# Fitting a minibinder to bacterial superoxide dismutase

The starting design is an 87-residue minibinder that rests three helices against its target, a bacterial superoxide dismutase. Every structure and outcome here comes from computation, with no affinity ever measured.

Target sequence: MKHELMKLPYAIDALAPCMSQETLEFHHGKHHQTYVNNLNNLIPGTEFENLSLEDIVKKSSGGIFNNAAQVFNHDFFFSGLTPNQGAIPASVEAALTKAFGSVEKFKEEFTAKAIGQFGSGWAWLVKDASGDLKIVTTSNAGCPITEGLTPVLTCDVWEHAYYIDVRNARPKFLENFWQLVNWDFVAKNLG

Starting design: QTYIIDLEGKSAVEEYEAFEDFFDEYFEELKNEDDEYEDITQEDVNQIMSIVHQKSSRPEDEDEEVIKEDGLEEAISEYFQWLKENQ

A model of the two together, with the target as the first chain:
């Protein structure tokens, strides 16, 4: 019923210097928290009051959708980062190679999509109903689960995600992002 | 018209919040003065702010950001044209 701000799976300063403590305090502590608060303020007395977050995202519109989708997207984003990036699991490497030609080609295509997203939004690695991997972008709070797609990895390219660390340099943000990806999380989402 | 946003002595968080405050105030006035923008949302405002910043070449250590109104008008026009074309 009442939605909660996720706990970060790492210390507030653990992603530095790629993503500063200041950025996490602002992005998670203020922006993500605000979306949670707004969602909880909007859903009492509606058909969404007792729905899961995913069901709200799939079924709602307007302000409820915008806040629920941003809660979901930020939950997914922060869960996909780690201070202790290990080697890419063989299963992830095989899947990305099959879909994109190589891990390096995947990173290049994902980065180009993220940088090229007009204005603020999200870049996603998704799996479709056929099990095929593709890269999509969404504007604003847009979320691929509304299209029946399974999220595998996301990058937040809202300006609030990167301004503190790199100002307007989204390309630099993506360089740092690749050093933080939790490839075990990606492996779990691939199935 | 030219707007100057004072960044002197501000942390990066304070800079970002100063931009949010400027854009929020600008669009509140625009919504009240022009029926065309009556339905502009907070997400629209934040998108236009991002577009203006994506075009900026301000060095990181500059003590002020200069925003020209015709640059704002261009960003607004680009954004709504893009929405119309891309849904």
């Amino acid at each position: 019923m009442k939605h909660e701000l996720m706990k970060l799976p790492y210390a507030i300063d653990a992603l530095a210097p790629c993503m500063s403590q200041e950025t996490l305090e602002f992005h998670h502590g203020k922006h993500h928290q605000t979306y949670v608060n707004n969602l909880n303020n909007l859903i009492p007395g509606t058909e969404f009051e007792n729905l899961s977050l995913e069901d709200i995202v799939k079924k709602s519109s307007g302000g409820i959708f915008n806040n629920a989708a941003q809660v979901f997207n930020h939950d997914f984003f922060f869960s996909g980062l780690t201070p202790n990036q290990g080697a890419i699991p063989a299963s992830v490497e095989a899947a990305l190679t099959k879909a994109f030609g190589s891990v390096e080609k995947f990173k290049e295509e994902f980065t180009a999509k993220a940088i090229g997203q007009f204005g603020s939004g999200w870049a996603w690695l998704v799996k479709d109903a056929s099990g095929d991997l593709k890269i999509v972008t969404t504007s604003n709070a847009g979320c691929p689960i509304t299209e029946g797609l399974t999220p595998v990895l996301t990058c937040d390219v809202w300006e609030h995600a990167y301004y503190i660390d790199v100002r307007n340099a989204r390309p630099k943000f993506l360089e740092n992002f690749w050093q933080l990806v939790n490839w075990d999380f990606v492996a779990k989402n691939l199935g | 018209q030219t707007y100057i946003i004072d960044l002197e002595g501000k942390s990066a968080v304070e800079e970002y919040e100063a931009f949010e405050d400027f854009f929020d105030e600008y669009f509140e006035e625009l919504k009240n003065e022009d029926d065309e923008y009556e339905d502009i949302t907070q997400e629209d405002v934040n998108q236009i702010m991002s577009i203006v910043h994506q075009k900026s070449s301000r060095p990181e250590d500059e003590d002020e950001e200069v925003i020209k109104e015709d640059g704002l008008e261009e960003a607004i026009s680009e954004y709504f044209q893009w929405l119309k074309e891309n849904q």

The binder's helix 1 lies across the target's Phe26, Tyr163 and Ile164, with salt bridges to Lys30 and Arg167. Helix 2 runs past the target's Trp158, Glu159 and the loop from Phe118 to Ser120, while helix 3 meets Phe118 and Ser139.

Each step alters the incumbent, meaning the best design so far, and is compared with it.

## Helix 1 and other parts of the binder

Step 1. What does S11R do in the loop leading into helix 1?

Result: It ranks far worse and is dropped. The binder's Ser11 has no lasting contact with the target, yet with arginine the complex cannot be modelled reliably. A serine just before a helix often caps it, so losing that support could be the cause, but the contacts offer no explanation.

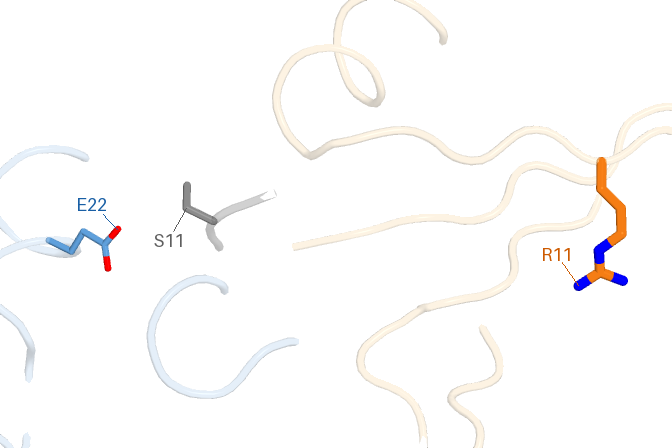
S11R overlaid on the earlier pose near the target's Glu22, with the old side chain gray, the new one orange and target residues blue. Only one of the repeated predictions is pictured each time, with dashes for its possible hydrogen bonds; the text follows the consensus of the predictions, so the two can differ.

Step 2. How does E38A, in another loop, fare?

Result: Predicted binding is about the same, and the incumbent stays. Neither glutamate nor alanine engages the target, so this charge appears to matter little to the interface.

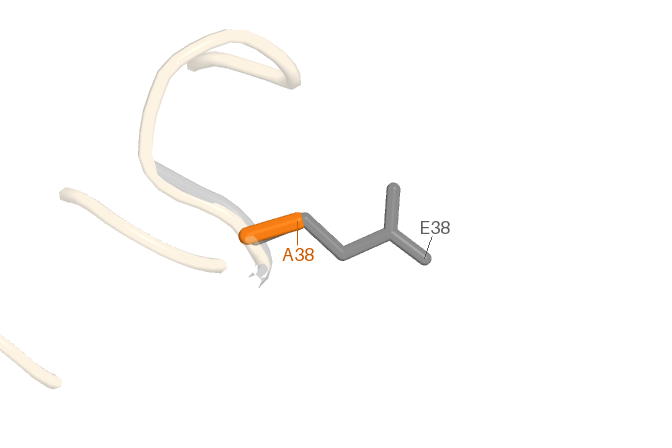
E38A, with no target residue near enough to draw.

Step 3. What happens when V13M in helix 1 joins S50Q in helix 2?

Result: The pair is predicted to weaken binding and is set aside. The binder's Met13 touches the target's Phe26 and Ile164, as valine does. Its Ser50 only grazes the surface, whereas Gln50 hydrogen-bonds to the target's Ser120, Tyr162 and the backbone of Gly119, Val157 and Glu159. Extra bonds evidently need not mean a better design, though neither change can be blamed individually.

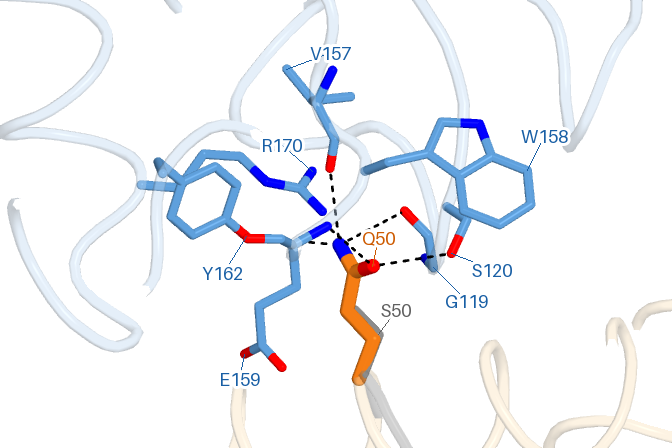
S50Q among the target's Gly119, Ser120, Val157, Glu159 and Tyr162.

Step 4. What about E15D, a shorter acid in helix 1?

Result: The variant ranks far worse and is not kept. The binder's Glu15 hydrogen-bonds to the target's Tyr163 and forms a salt bridge with Arg167, while the aspartate version has no dependable placement. The charge is the same, which suggests that reach matters, although aspartate's poorer fit in helices may also contribute.

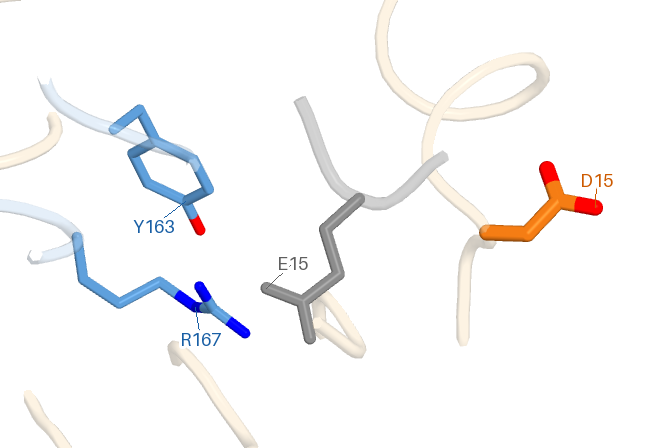
E15D overlaid on the earlier pose, beside the target's Tyr163 and Arg167.

Step 5. How does F19I, one helical turn further on, compare?

Result: This change is predicted to strengthen binding and enters the incumbent. Both side chains lean against the target's Tyr163. Elsewhere, the binder's Gln47 gains a hydrogen bond to the target's Ser139 and its Gln54 bonds to the backbone of Gln117 and Gly119, while its Glu60 leaves Arg167. The smaller hydrophobic residue may let helix 2 settle more closely.

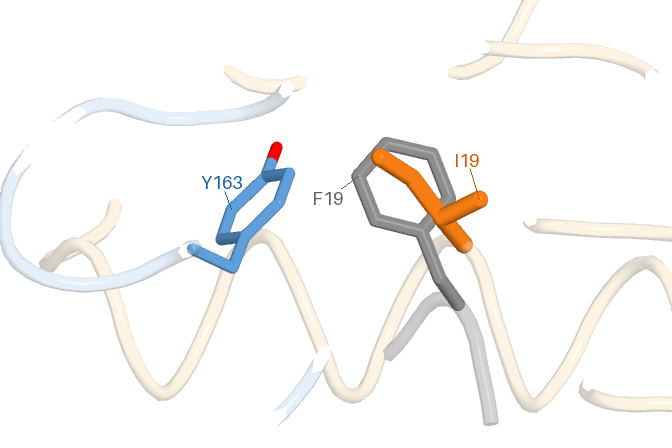
F19I next to the target's Tyr163.

## Helix 2 and the outlying positions

Step 6. What does I51W do in helix 2?

Result: It is predicted to bind far worse, so isoleucine stays. Tryptophan still meets the target's Phe118, but the binder's Glu43, Gln47 and Ser50 lose the hydrogen bonds they make in the incumbent to the target's Asn66, Ser139 and Ser120, respectively. The bulky ring plausibly props the helix away from its partners.

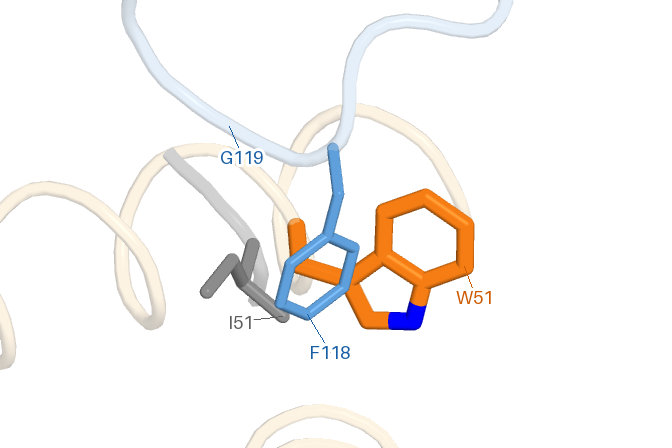
I51W by the target's Phe118 and Gly119.

Step 7. How does Q47E, an acid in place of an amide, turn out?

Result: Predicted binding weakens sharply, and the change is discarded. Glutamate keeps glutamine's hydrogen bonds to the target's Asn140 and Ser120 backbone, but loses touch with Gly119 and Ser139. The binder's Ser50 also lets go of Ser120. Glutamine can both donate and accept hydrogen bonds, and this site probably suits that better than a charged group that only accepts.

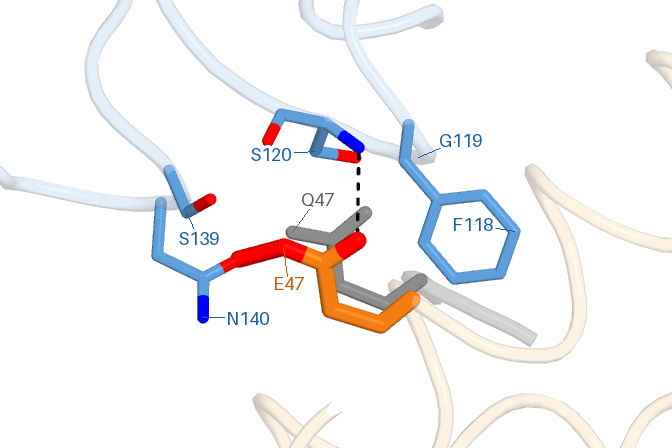
Q47E with the target's Gly119, Ser120, Ser139 and Asn140.

Step 8. What follows from E65F in the binder's second strand?

Result: The design ranks worse and goes no further. Neither residue holds a contact with the target. Some distance away, the binder's Glu43 trades the target's Asn66 and Trp158 for Asn140, its Asn46 picks up Trp158, and its Gln47 loses Ser139. Any effect seems indirect, and these shifts do not reveal its cause.

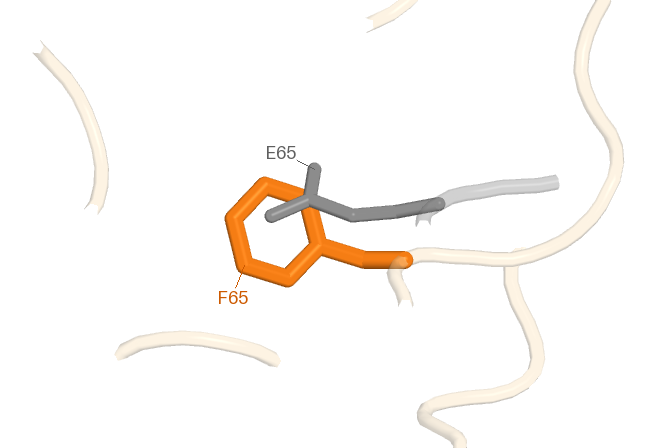
E65F, which has no target residue close enough to show.

Step 9. What comes of S50T in helix 2?

Result: It ranks about level with the incumbent, which is retained. Like serine, threonine touches the target's Gly119 and hydrogen-bonds to Ser120. The binder's Glu43 shifts from the target's Trp158 toward Asn140, and its Gln47 releases Ser139. Either small hydroxyl side chain seems to serve.

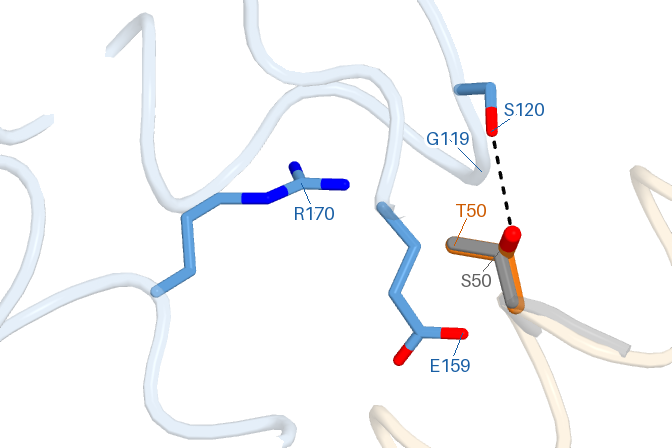
S50T near the target's Gly119, Ser120 and Glu159.

Step 10. How does an aromatic residue fare in helix 2, with Q47Y?

Result: This variant ranks far worse and is rejected. The binder's Gln47 nestles among the target's Gly119, Ser120, Ser139 and Asn140, but with tyrosine no trustworthy complex emerges. Together with Q47E, this suggests a site that is particular about both size and hydrogen bonding.

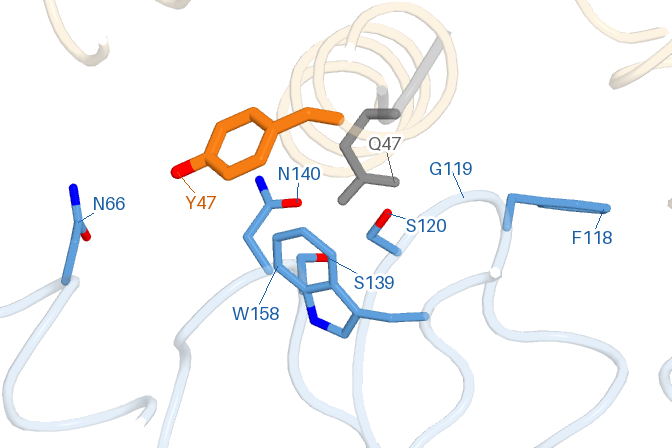
Q47Y amid the target's Phe118, Gly119, Ser120, Ser139 and Asn140.

Step 11. What does S56Y do in the loop after helix 2?

Result: Predicted binding hardly moves, and serine remains. The backbone of the binder's Ser56 hydrogen-bonds to the target's Asn168, whereas Tyr56 makes no persistent contact. That bond therefore looks dispensable.

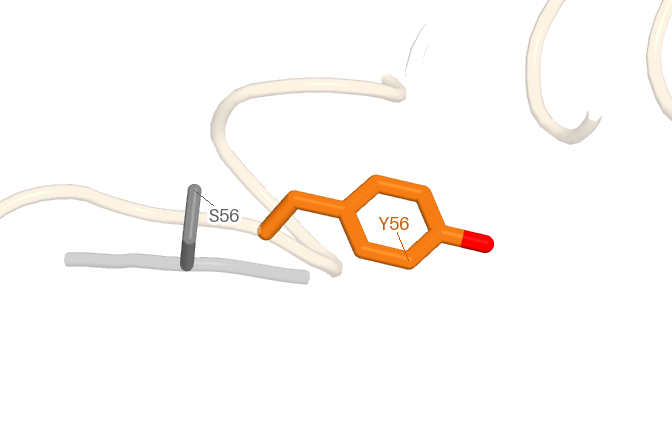
S56Y, with no target residue within drawing range.

## Around the target's Phe118, Tyr163 and Asn168

Step 12. How does W82F in helix 3 compare?

Result: The variant is predicted to bind better and becomes the incumbent, carrying F19I with it. Phenylalanine keeps tryptophan's contacts with the target's Phe118 and Ser139. The smaller ring may fit more comfortably, though the contacts do not show why. The binder's Gln47 loses its bond to Ser139 here too, so that loss alone is unlikely to explain the earlier setbacks.

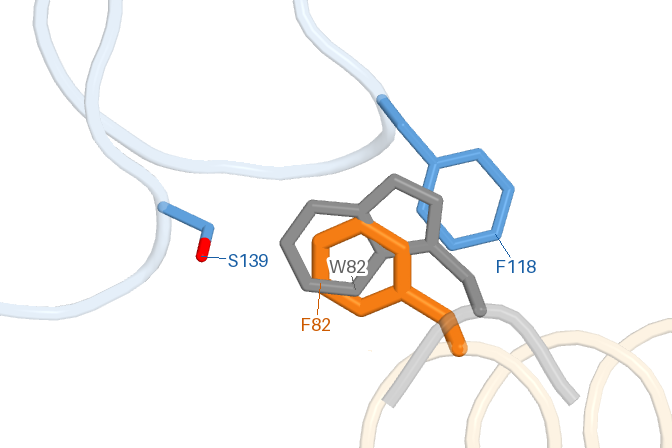
W82F against the target's Phe118 and Ser139.

Step 13. What happens with E15R and I19Y together in helix 1?

Result: The combination ranks far worse and is left behind. In the incumbent, both binder positions touch the target's Tyr163 and Glu15 pairs with Arg167; the variant cannot be placed with confidence. Arginine would bring like charges together, and tyrosine restores a ring at position 19. Either could hurt, and this step cannot separate them.

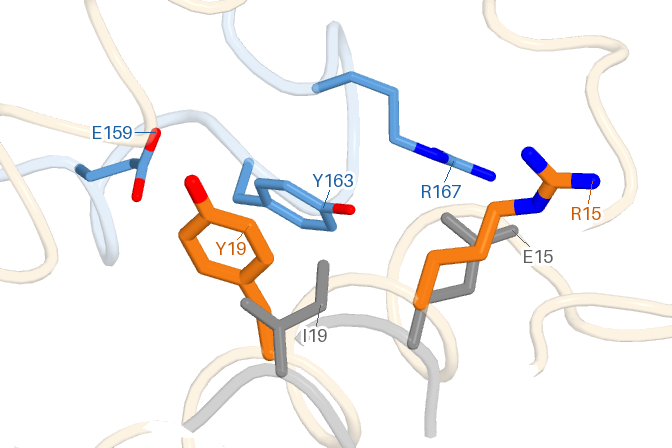
E15R and I19Y overlaid on the earlier pose, near the target's Glu159, Tyr163 and Arg167.

Step 14. What about S56N in the loop after helix 2?

Result: The ranking is essentially unchanged, as is the incumbent. The binder's Ser56 only brushes the target's Asn168 in this comparison, while Asn56 makes a backbone hydrogen bond to it. Gaining that bond seems to matter as little as losing it.

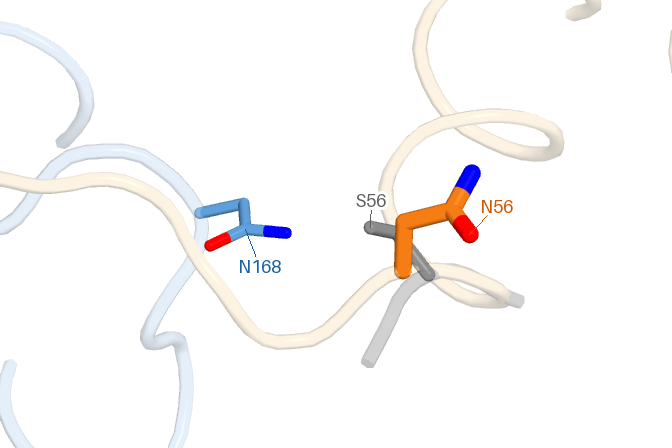
S56N beside the target's Asn168.

Step 15. How does E15L, a hydrophobic residue in helix 1, fare?

Result: It ranks far worse, so glutamate is kept. Again the complex has no reliable model. Leucine suits helices and could rest against the target's Tyr163, but it can neither hydrogen-bond to it nor pair with Arg167. Taken with E15D, this points to a need for both glutamate's charge and its length.

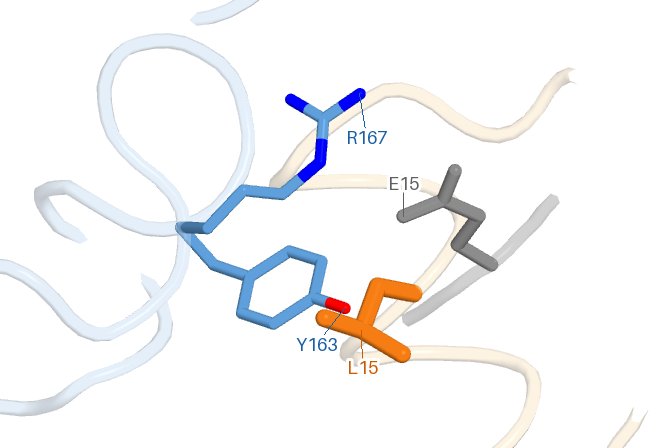
E15L overlaid on the earlier pose, by the target's Tyr163 and Arg167.

## Around the target's Trp158 and Phe118

Step 16. What do E43D and N46E do together in helix 2?

Result: The pair is predicted to strengthen binding, and both changes join the incumbent. The binder's Asp43 preserves what Glu43 does by this stage, hydrogen-bonding to the target's Tyr35, Asn66 and Gln70 and lying against Tyr35 and Trp158. Where the binder's Asn46 just skims Trp158, Glu46 reaches the target's His31 and His160 with hydrogen bonds. The binder's Gln54 also settles onto the target's Gly119, while its Gln47 eases off Asn140. An acid is a natural partner for histidines, but the credit belongs to the pair.

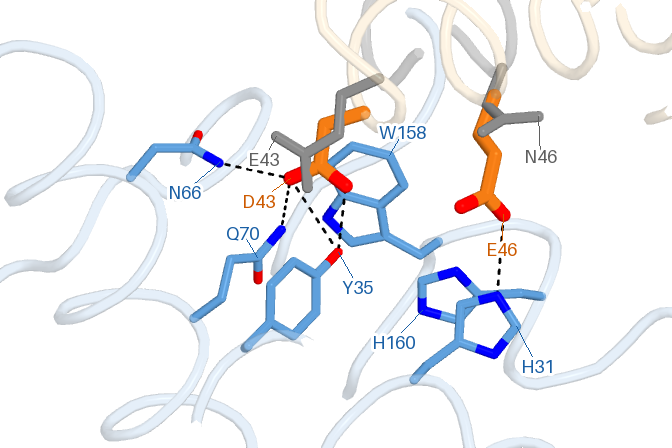
E43D and N46E with the target's His31, Tyr35, Asn66, Gln70, Trp158 and His160.

Step 17. How does V13M in helix 1 combine with D43H in helix 2?

Result: This design is predicted to bind far worse and is abandoned. The binder's Met13 keeps the target's Phe26 and Ile164 and meets Glu22 through a backbone hydrogen bond. Its His43 touches Asn66, Gln70 and Trp158 but makes none of aspartate's hydrogen bonds, and its Glu46 loses the target's His31. The broken polar network is a plausible cause. However, V13M appears in both this pair and the one in step 3, so it may share responsibility.

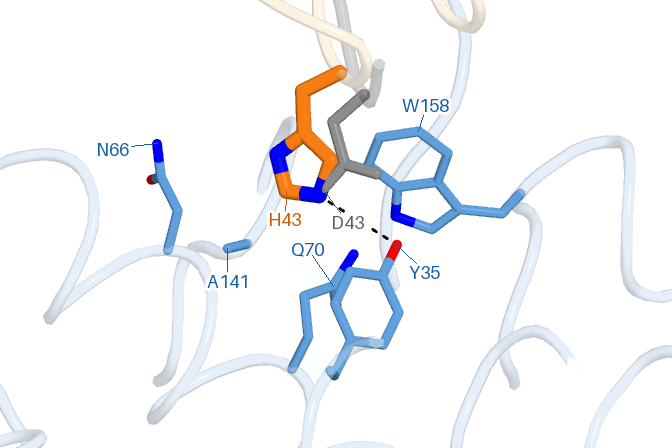
D43H among the target's Tyr35, Asn66, Gln70 and Trp158.

Step 18. What does E78A do in helix 3?

Result: It ranks about the same, and the incumbent stands. Glutamate and alanine each only graze the target's Phe118, so this binder position seems peripheral.

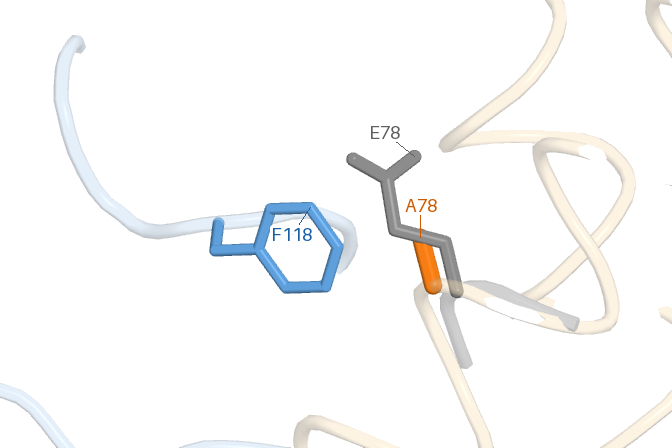
E78A near the target's Phe118.

## The resulting interface

The best design carries F19I, E43D, N46E and W82F. It ranks far better than the start, and its interface is predicted with confidence.

Best design: QTYIIDLEGKSAVEEYEAIEDFFDEYFEELKNEDDEYEDITQDDVEQIMSIVHQKSSRPEDEDEEVIKEDGLEEAISEYFQFLKENQ

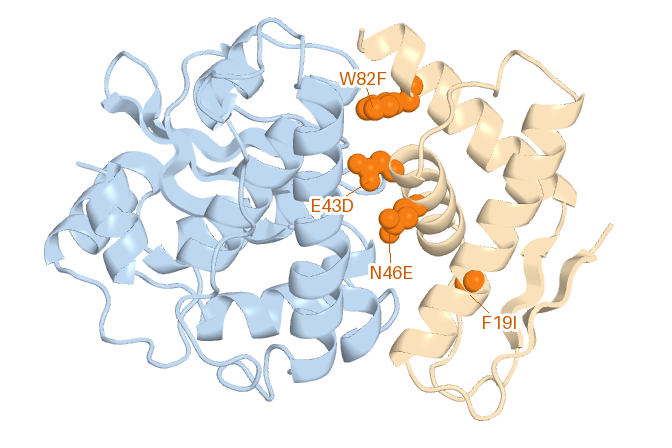
The whole final complex, with the target pale blue, the binder pale orange and side chains that differ from the start as orange spheres.

## What this target wants

On the binder's helix 1, the predictions favor glutamate at position 15, long enough to reach the target's Tyr163 and Arg167. Isoleucine is preferred to phenylalanine at position 19, although it is not among the final model's steady contacts. The binder's Ala12, Val13, Tyr16 and Glu17 cover the target's Phe26 and Ile164 patch and pair with Lys30, but none is tested alone.

On helix 2, they favor Asp43 and Glu46 together, facing the target's Tyr35, Asn66, Gln70, His31 and His160. The target's Gly119 and Ser120 are best met by the neutral amide of the binder's Gln47 and a small hydroxyl at position 50, with its His53 and Gln54 adding hydrogen bonds nearby. Around the target's Phe118, moderate hydrophobic side chains lead: isoleucine at binder position 51 and phenylalanine at 82.

Binder positions 38, 56 and 78 tolerate the changes tried. The predictions argue against shortening or neutralizing Glu15, putting an acid or a ring at position 47, and placing tryptophan against the target's Phe118. They also disfavor S11R and E65F, a reminder that binder residues outside the contact surface are not always free to change.